User: What chemical problem does this site pose for a nanobody?

Model: The target, a DUF2383 domain-containing protein from Rhodobacterales, presents helices on which methionine, valine and tyrosine lie beside charged and polar side chains. A binder has to cover the greasy parts while accommodating their polar neighbours. All structures and binding outcomes here are computed predictions, not measurements.

User: Here are the sequences, numbered sequentially along each chain rather than by an antibody scheme.

Target: MSQRLNNLNTIVAVLKSGAEFYRKASRATGKTELESLFIEHAELREKVAVELSELIDEAGHEPAEASTVEQGRAHLTRIGTIFNDRDDTLVSGLEEHEDRTLAAFREAIQHRDNERDKPMLESYMQMFQHSHDKMRALKQAA

Starting nanobody: QVQLVESGGGLVQAGGSLRLSCAASGSISSILRMGWYRQAPGKQRELVAAIYPFDVINYADSVKGRFTLSRDNAKNTVYLQMNSLKPEDTAVYYCNVFNRQSYWGQGTQVTVSS

Structure prediction before any mutation:
């Protein structure tokens, strides 16, 4: 599998795990407004992951599954809700995941093998920057 | 699913303008992307302009400043205003909607003569 497709698959893995994290957080929060917000963010990640997975599949390669490292971090965040404010803990963990999501996009955008993907990846990174900024704002308001 | 109705293509002299329109209907409540791609003879289909959530709009470098994408949310319609047209803009233009899969219009020919 080419480095171009490897870089796209890294993004797919982090998006799938992010979507799972947001969906679990939506079921864990006690606030209707956070539930709706987390579902919206999960759906955005799922749709982008579907599109990128189709590009990889059309190129004859296997799209990645959710990142196991990020699944582990999400699990530790949920354990942390036992010991700390539940919603503050969820928002903080989601914001940290979004930092790593943006890092995966930046890595692919900077790579010469992804030059043809750059306009698309930059558009999605702008979308996810909005998501990150919203989580950061919620974290700071706590 | 999603049905697309395109209009607005044609023949125009270099420096002229055209406005393309694409109306989407059906299962459209969660659209990730709407926009326009184009394909010239012997070339791969390429993005021209697309609108994403949070009003993020992406333009191909070759059309920035000349083309403007807009959306009428009430009509689920995107418009591509194409100004200062050049012969290299000659292509079949396809409306694209992505909602878990791609939906494509039939395509409309744009021909720019010198």
């Amino acid at each position: 599998m080419s480095q171009r497709l490897n870089n796209l698959n890294t993004i797919v893995a982090v998006l799938k795990s992010g979507a799972e994290f947001y969906r679990k957080a939506s079921r864990a929060t006690g606030k209707t407004e956070l539930e709706s917000l987390f579902i919206e963010h999960a759906e955005l990640r799922e749709k982008v992951a579907v599109e990128l997975s189709e590009l990889i599949d059309e190129a004859g390669h296997e799209p990645a599954e959710a990142s196991t490292v990020e699944q582990g971090r999400a699990h530790l965040t949920r354990i942390g809700t036992i010991f700390n404010d539940r919603d503050d803990t969820l928002v903080s963990g989601l914001e940290e995941h979004e930092d790593r999501t943006l890092a995966a996009f930046r890595e692919a955008i900077q790579h010469r093998d992804n030059e043809r993907d750059k306009p698309m990846l930059e558009s999605y990174m702008q979308m996810f920057q909005h998501s990150h900024d919203k989580m950061r704002a919620l974290k700071q308001a706590a | 699913q999603v049905q697309l109705v395109e209009s607005g293509g044609g023949l125009v002299q270099a420096g002229g303008s055209l406005r393309l329109s694409c109306a989407a209907s059906g299962s459209i409540s969660s659209i990730l992307r709407m926009g326009w791609y184009r394909q010239a003879p012997g070339k791969q289909r390429e993005l021209v302009a697309a609108i994403y959530p949070f009003d993020v709009i992406n333009y191909a470098d070759s059309v920035k400043g000349r083309f403007t994408l807009s959306r009428d949310n009430a009509k689920n319609t995107v418009y591509l205003q194409m100004n200062s047209l050049k012969p290299e803009d000659t292509a079949v233009y396809y409306c694209n909607v992505f909602n878990r899969q791609s939906y494509w219009g039939q395509g409309t020919q744009v021909t720019v003569s010198s």

What happens on changing the binder's arginine 33 to tyrosine and phenylalanine 54 to isoleucine?

Model: Arg33, in CDR1, forms a salt bridge with target Glu51 and a hydrogen bond with Tyr124. Phe54, in CDR2, rests against target His130. The candidate is a much poorer predicted binder, with no reliable pose. Losing either the charge or the ring could be responsible.

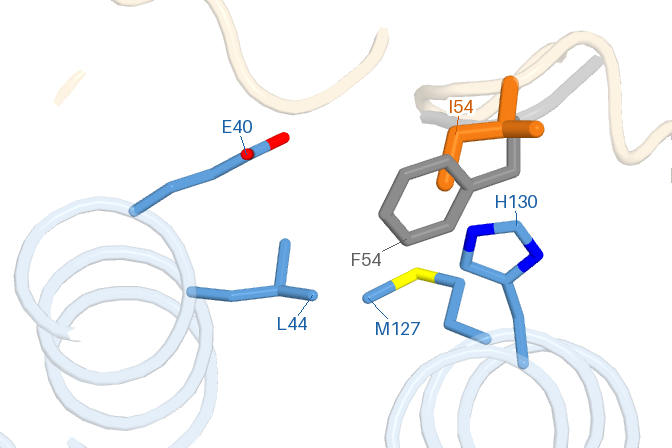
Phenylalanine 54 to isoleucine, overlaid on the earlier pose near His130 and Met127, with the old side chain gray, the new orange and target residues blue. These views use one predicted model apiece and draw its polar contacts as dashes; the discussion ignores those that don't recur across predictions.

User: And arginine 33 to serine alone?

Model: This removes the same links to Glu51 and Tyr124, and is predicted to weaken binding greatly. No dependable pose emerges. Serine is short and neutral, so it presumably leaves the target's glutamate without a partner.

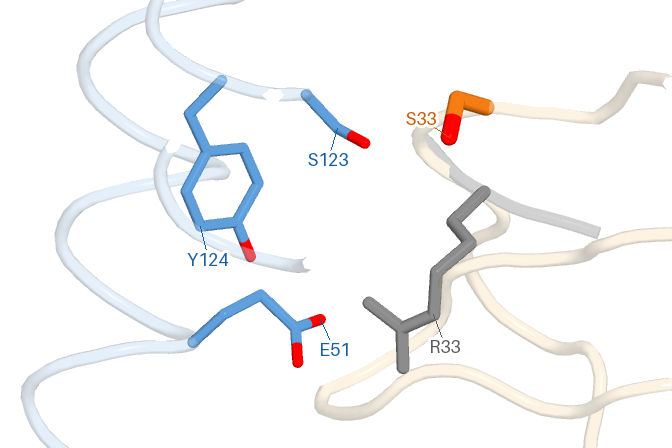
Arginine 33 to serine, with target Glu51, Ser123 and Tyr124.

User: What about leucine 32 to asparagine?

Model: Leu32, in CDR1, nestles among target Lys47, Val48, Tyr124 and Met127. Predicted binding weakens sharply, and the docking is uncertain. A polar amide probably suits this largely hydrophobic patch badly.

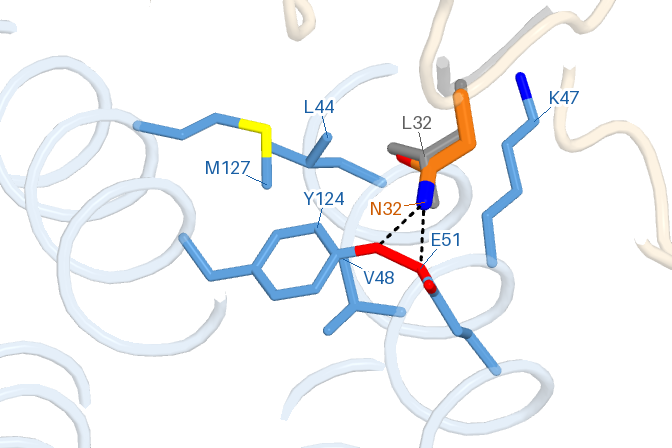
Leucine 32 to asparagine, with target Lys47, Val48, Tyr124 and Met127.

User: Suppose serine 30 goes to alanine and leucine 32 to isoleucine?

Model: Ser30 makes a backbone hydrogen bond to target Lys47, beside the patch Leu32 covers. This is a poorer predicted binder, without a trustworthy pose. Isoleucine stays greasy but branches closer to the backbone, which may spoil the fit, though the alanine could also contribute.

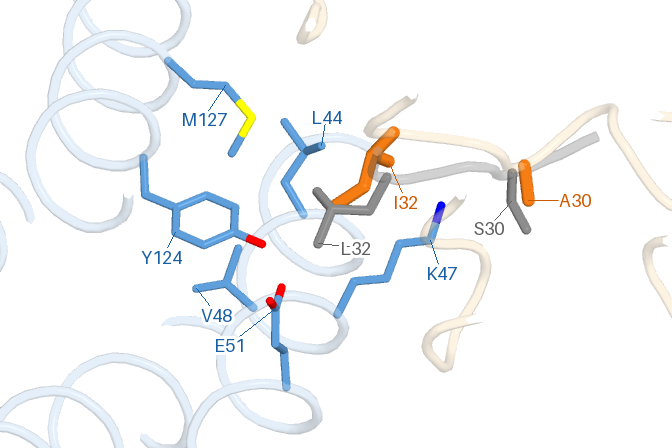
Leucine 32 to isoleucine and serine 30 to alanine, with target Lys47, Val48 and Tyr124.

User: How does asparagine 58 to leucine fare?

Model: Asn58, in CDR2, hydrogen-bonds to target Ser123 and the backbone of Pro119. The substitution is predicted to weaken binding severely, leaving the pose unresolved. Leucine is similar in size, so the likely cost is its inability to form side-chain hydrogen bonds.

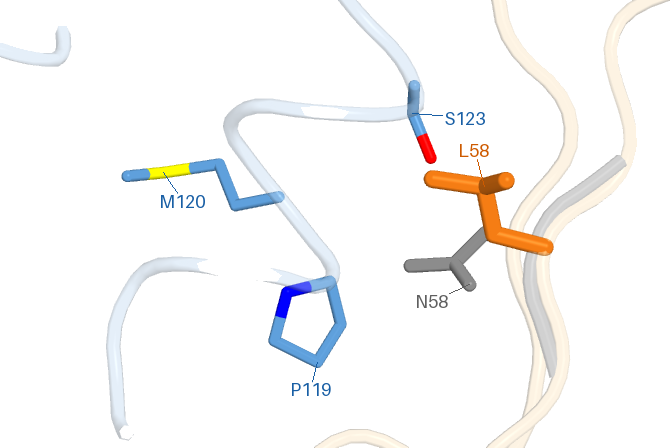
Asparagine 58 to leucine, overlaid on the earlier pose beside target Pro119, Met120 and Ser123.

User: And leucine 32 to glutamate with phenylalanine 54 to leucine?

Model: The old residues cover the Val48 patch and His130, respectively. The result is a far poorer predicted binder that cannot be placed with confidence. Burying a carboxylate near target Glu51 is plausibly costly, but the lost ring may matter too.

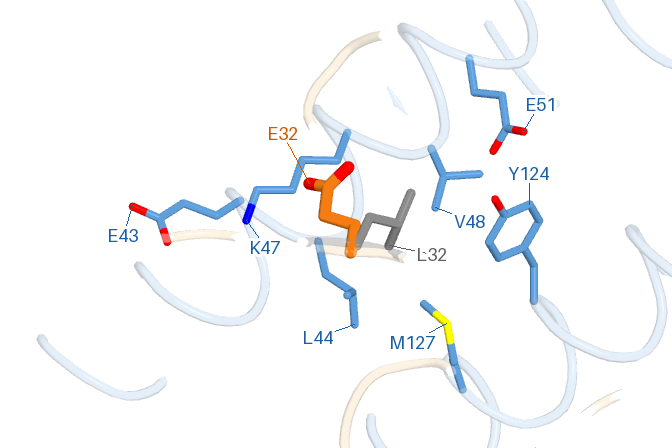
Leucine 32 to glutamate, overlaid on the earlier pose near target Lys47, Val48 and Glu51.

User: What of arginine 33 to leucine with proline 53 to methionine?

Model: Arg33 pairs with Glu51, while Pro53, in CDR2, lies against target Leu44 and Met127. Together the substitutions are predicted to weaken binding, and no clear pose results. Leucine cannot form the salt bridge, and methionine may loosen a loop that proline stiffens.

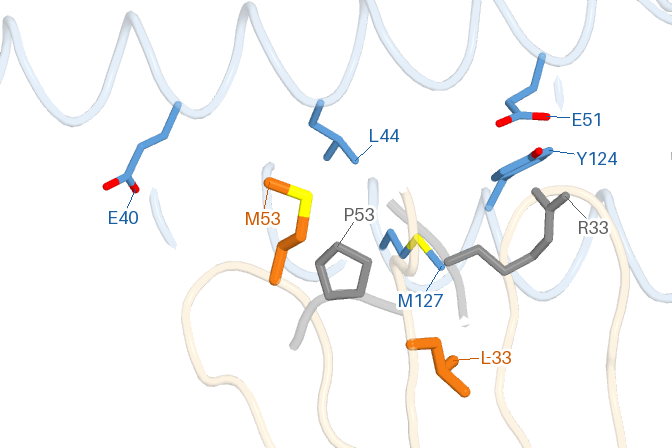
Proline 53 to methionine and arginine 33 to leucine, with target Leu44, Glu51 and Met127.

User: Next, tyrosine 52 to asparagine and phenylalanine 98 to glutamine?

Model: Tyr52, in CDR2, leans on target Ser123, Tyr124 and Met127, and Phe98, in CDR3, on Glu51. Predicted binding is much weaker, with no convincing placement. Trading two rings for smaller amides probably sacrifices packing surface, in unknown shares.

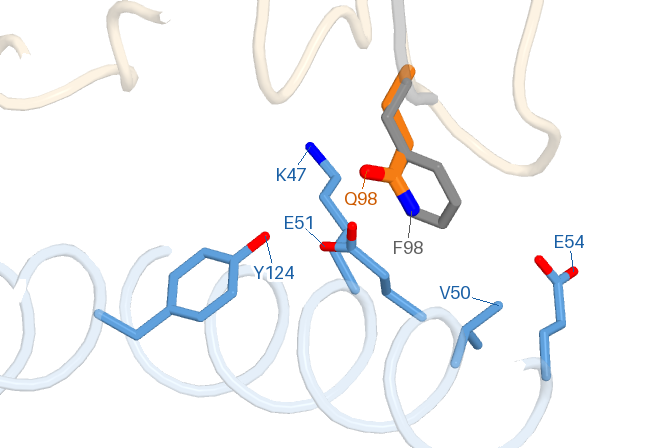
Phenylalanine 98 to glutamine, overlaid on the earlier pose near target Val50, Glu51 and Glu54.

User: How about proline 53 to valine with asparagine 58 to leucine?

Model: Pro53 touches Leu44 and Met127, and Asn58 bonds to Pro119 and Ser123. This candidate is a far poorer predicted binder, its pose in doubt. Leucine 58 alone already carries a large penalty, so little can be inferred about the valine.

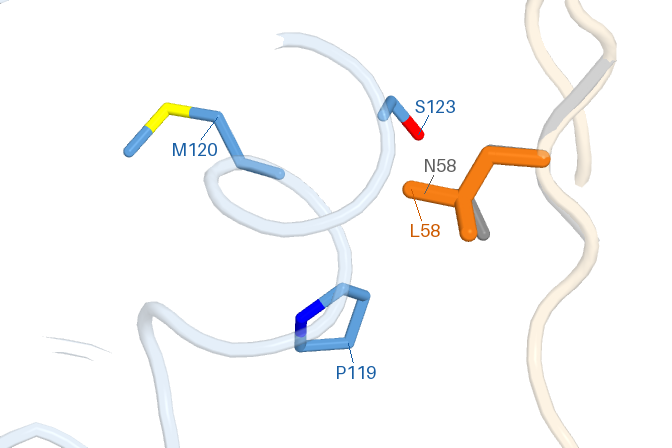
Asparagine 58 to leucine, superimposed on the earlier pose with target Pro119 and Ser123.

User: And tyrosine 52 to tryptophan with phenylalanine 98 to leucine?

Model: The original rings contact the helix bearing Tyr124 and the one bearing Glu51. The pair is predicted to weaken binding, and the starting design remains the incumbent. No pose is secure, but hydrophobicity alone seems insufficient: shape may matter at either position.

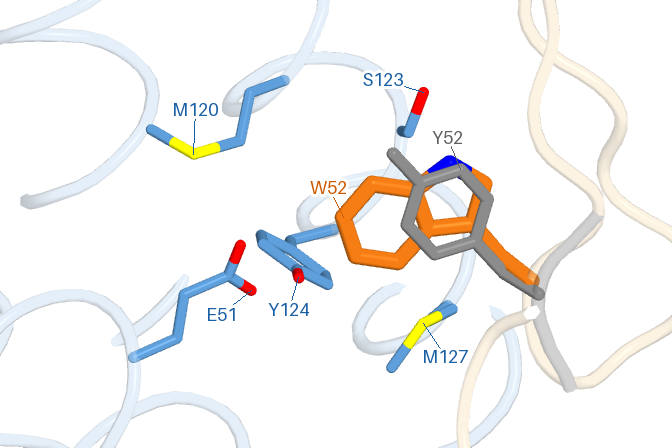
Tyrosine 52 to tryptophan, overlaid on the earlier pose near target Met120, Tyr124 and Met127.

User: What about valine 56 to threonine and isoleucine 57 to leucine?

Model: In CDR2, Val56 touches target Gln126, and Ile57 has no consistent contact. The candidate is a far better predicted binder and becomes the incumbent.

The pose shifts. Thr56 sits against Pro119 and Ser123, and Leu57 grazes Pro119. Binder Tyr52 gains Met120, Phe54 gains Gln126, and Pro53 makes a backbone hydrogen bond to Ser123. The hydrogen bonds from Ser30 to Lys47, Arg33 to Tyr124 and Asn58 to Pro119 disappear. Reseating CDR2 seems to outweigh those losses, though neither substitution can be credited separately.

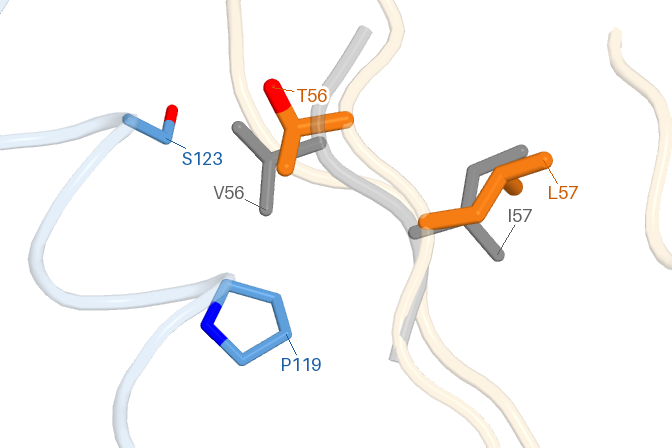
Valine 56 to threonine and isoleucine 57 to leucine, with the old binder overlaid on the new pose beside target Pro119 and Ser123.

User: From there, serine 30 to aspartate and arginine 33 to lysine?

Model: Ser30 now only brushes Lys47, while Arg33 packs against Glu51 and keeps its salt bridge. These substitutions are predicted to strengthen binding, and both are kept. Asp30 and Lys33 make the same contacts, and binder Phe98 picks up Lys47. Lysine preserves the charge that tyrosine, serine and leucine lack, and aspartate may attract Lys47, but their contributions are not separated.

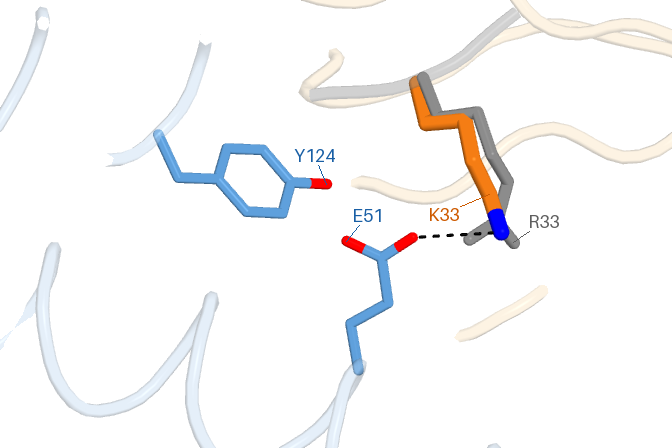
Arginine 33 to lysine, with target Glu51 and Tyr124.

User: And phenylalanine 54 to methionine?

Model: In the incumbent, Phe54 lies across target Gln126 and Met127. The candidate is a much poorer predicted binder and is dropped. Met54 only skims Gln126, and binder Arg100 comes close to the like-charged Lys47. A broad, flat ring appears useful here, consistent with the earlier isoleucine and leucine candidates.

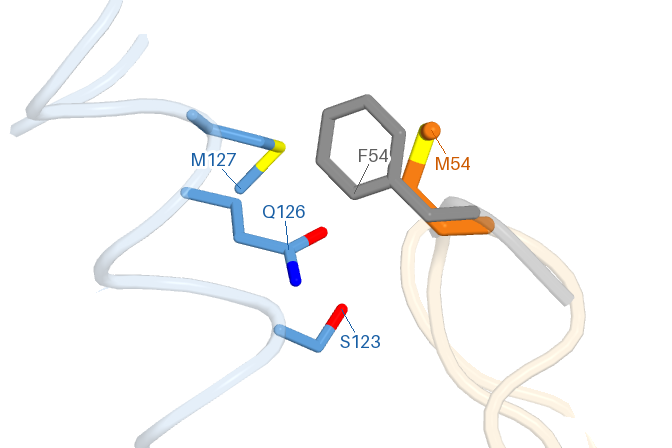
Phenylalanine 54 to methionine, with target Ser123, Gln126 and Met127.

User: What does asparagine 99 to isoleucine do?

Model: Asn99, in CDR3, has only a glancing contact with target Lys47. The substitution yields a better predicted binder, the new incumbent. Ile99 touches Lys47 just as lightly, so the contacts do not explain the gain.

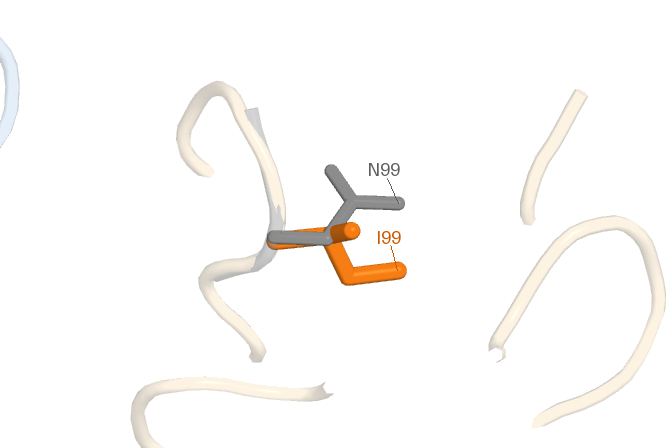
Asparagine 99 to isoleucine, with no target residue close enough to draw.

User: And isoleucine 31 to phenylalanine?

Model: Ile31, in CDR1, has no lasting contact with the target. The change is predicted to strengthen binding and is retained. Phe31 has no steady contact either, but neighbouring Leu32 gains a backbone hydrogen bond to Tyr124, while Lys33 stops packing on Glu51 and Phe98 on Lys47. The ring may act indirectly by adjusting the loop.

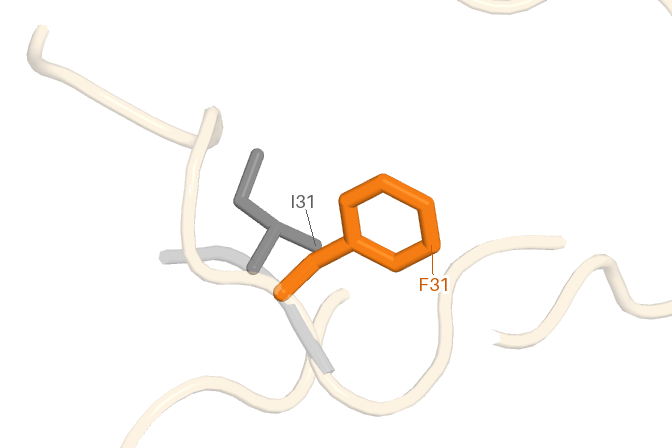
Isoleucine 31 to phenylalanine, with no target residue near enough to show.

User: Which design is best overall?

Model: This last incumbent, which carries Asp30, Phe31, Lys33, Thr56, Leu57 and Ile99. It is a far better predicted binder than the start, with a confidently modelled interface.

Final nanobody: QVQLVESGGGLVQAGGSLRLSCAASGSISDFLKMGWYRQAPGKQRELVAAIYPFDTLNYADSVKGRFTLSRDNAKNTVYLQMNSLKPEDTAVYYCNVFIRQSYWGQGTQVTVSS

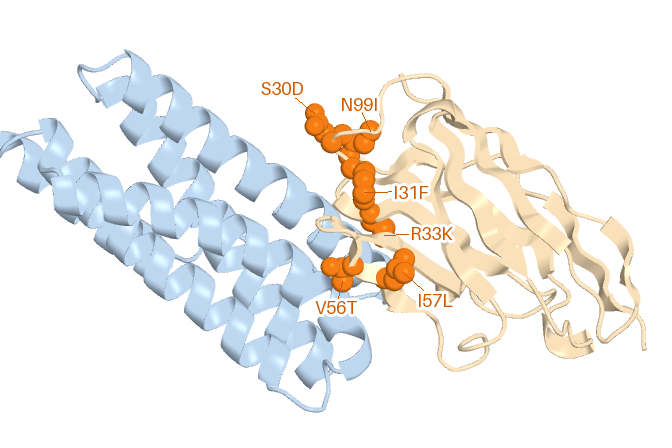
The final complex, with the target pale blue, the binder pale orange and side chains that differ from the start as orange spheres.

User: What does this target want from a binder?

Model: The predictions favor leucine at binder position 32, against Val48, Tyr124 and Met127, and a positive charge at 33 for Glu51. In CDR2 they favor a ring at 54 over Gln126, Met127 and His130, Thr56 together with Leu57, and a hydrogen-bonding residue at 58, where asparagine ends up bonding to the Arg116 backbone.

Tyr52, Pro53 and Phe98 supply further packing, though each is varied only in combination. Binder Arg45 also forms a salt bridge with Glu58, and Ser102 a hydrogen bond with Glu54, both untested.

The predictions argue against polar side chains at 32, neutral ones at 33, losing the ring at 54, and leucine at 58.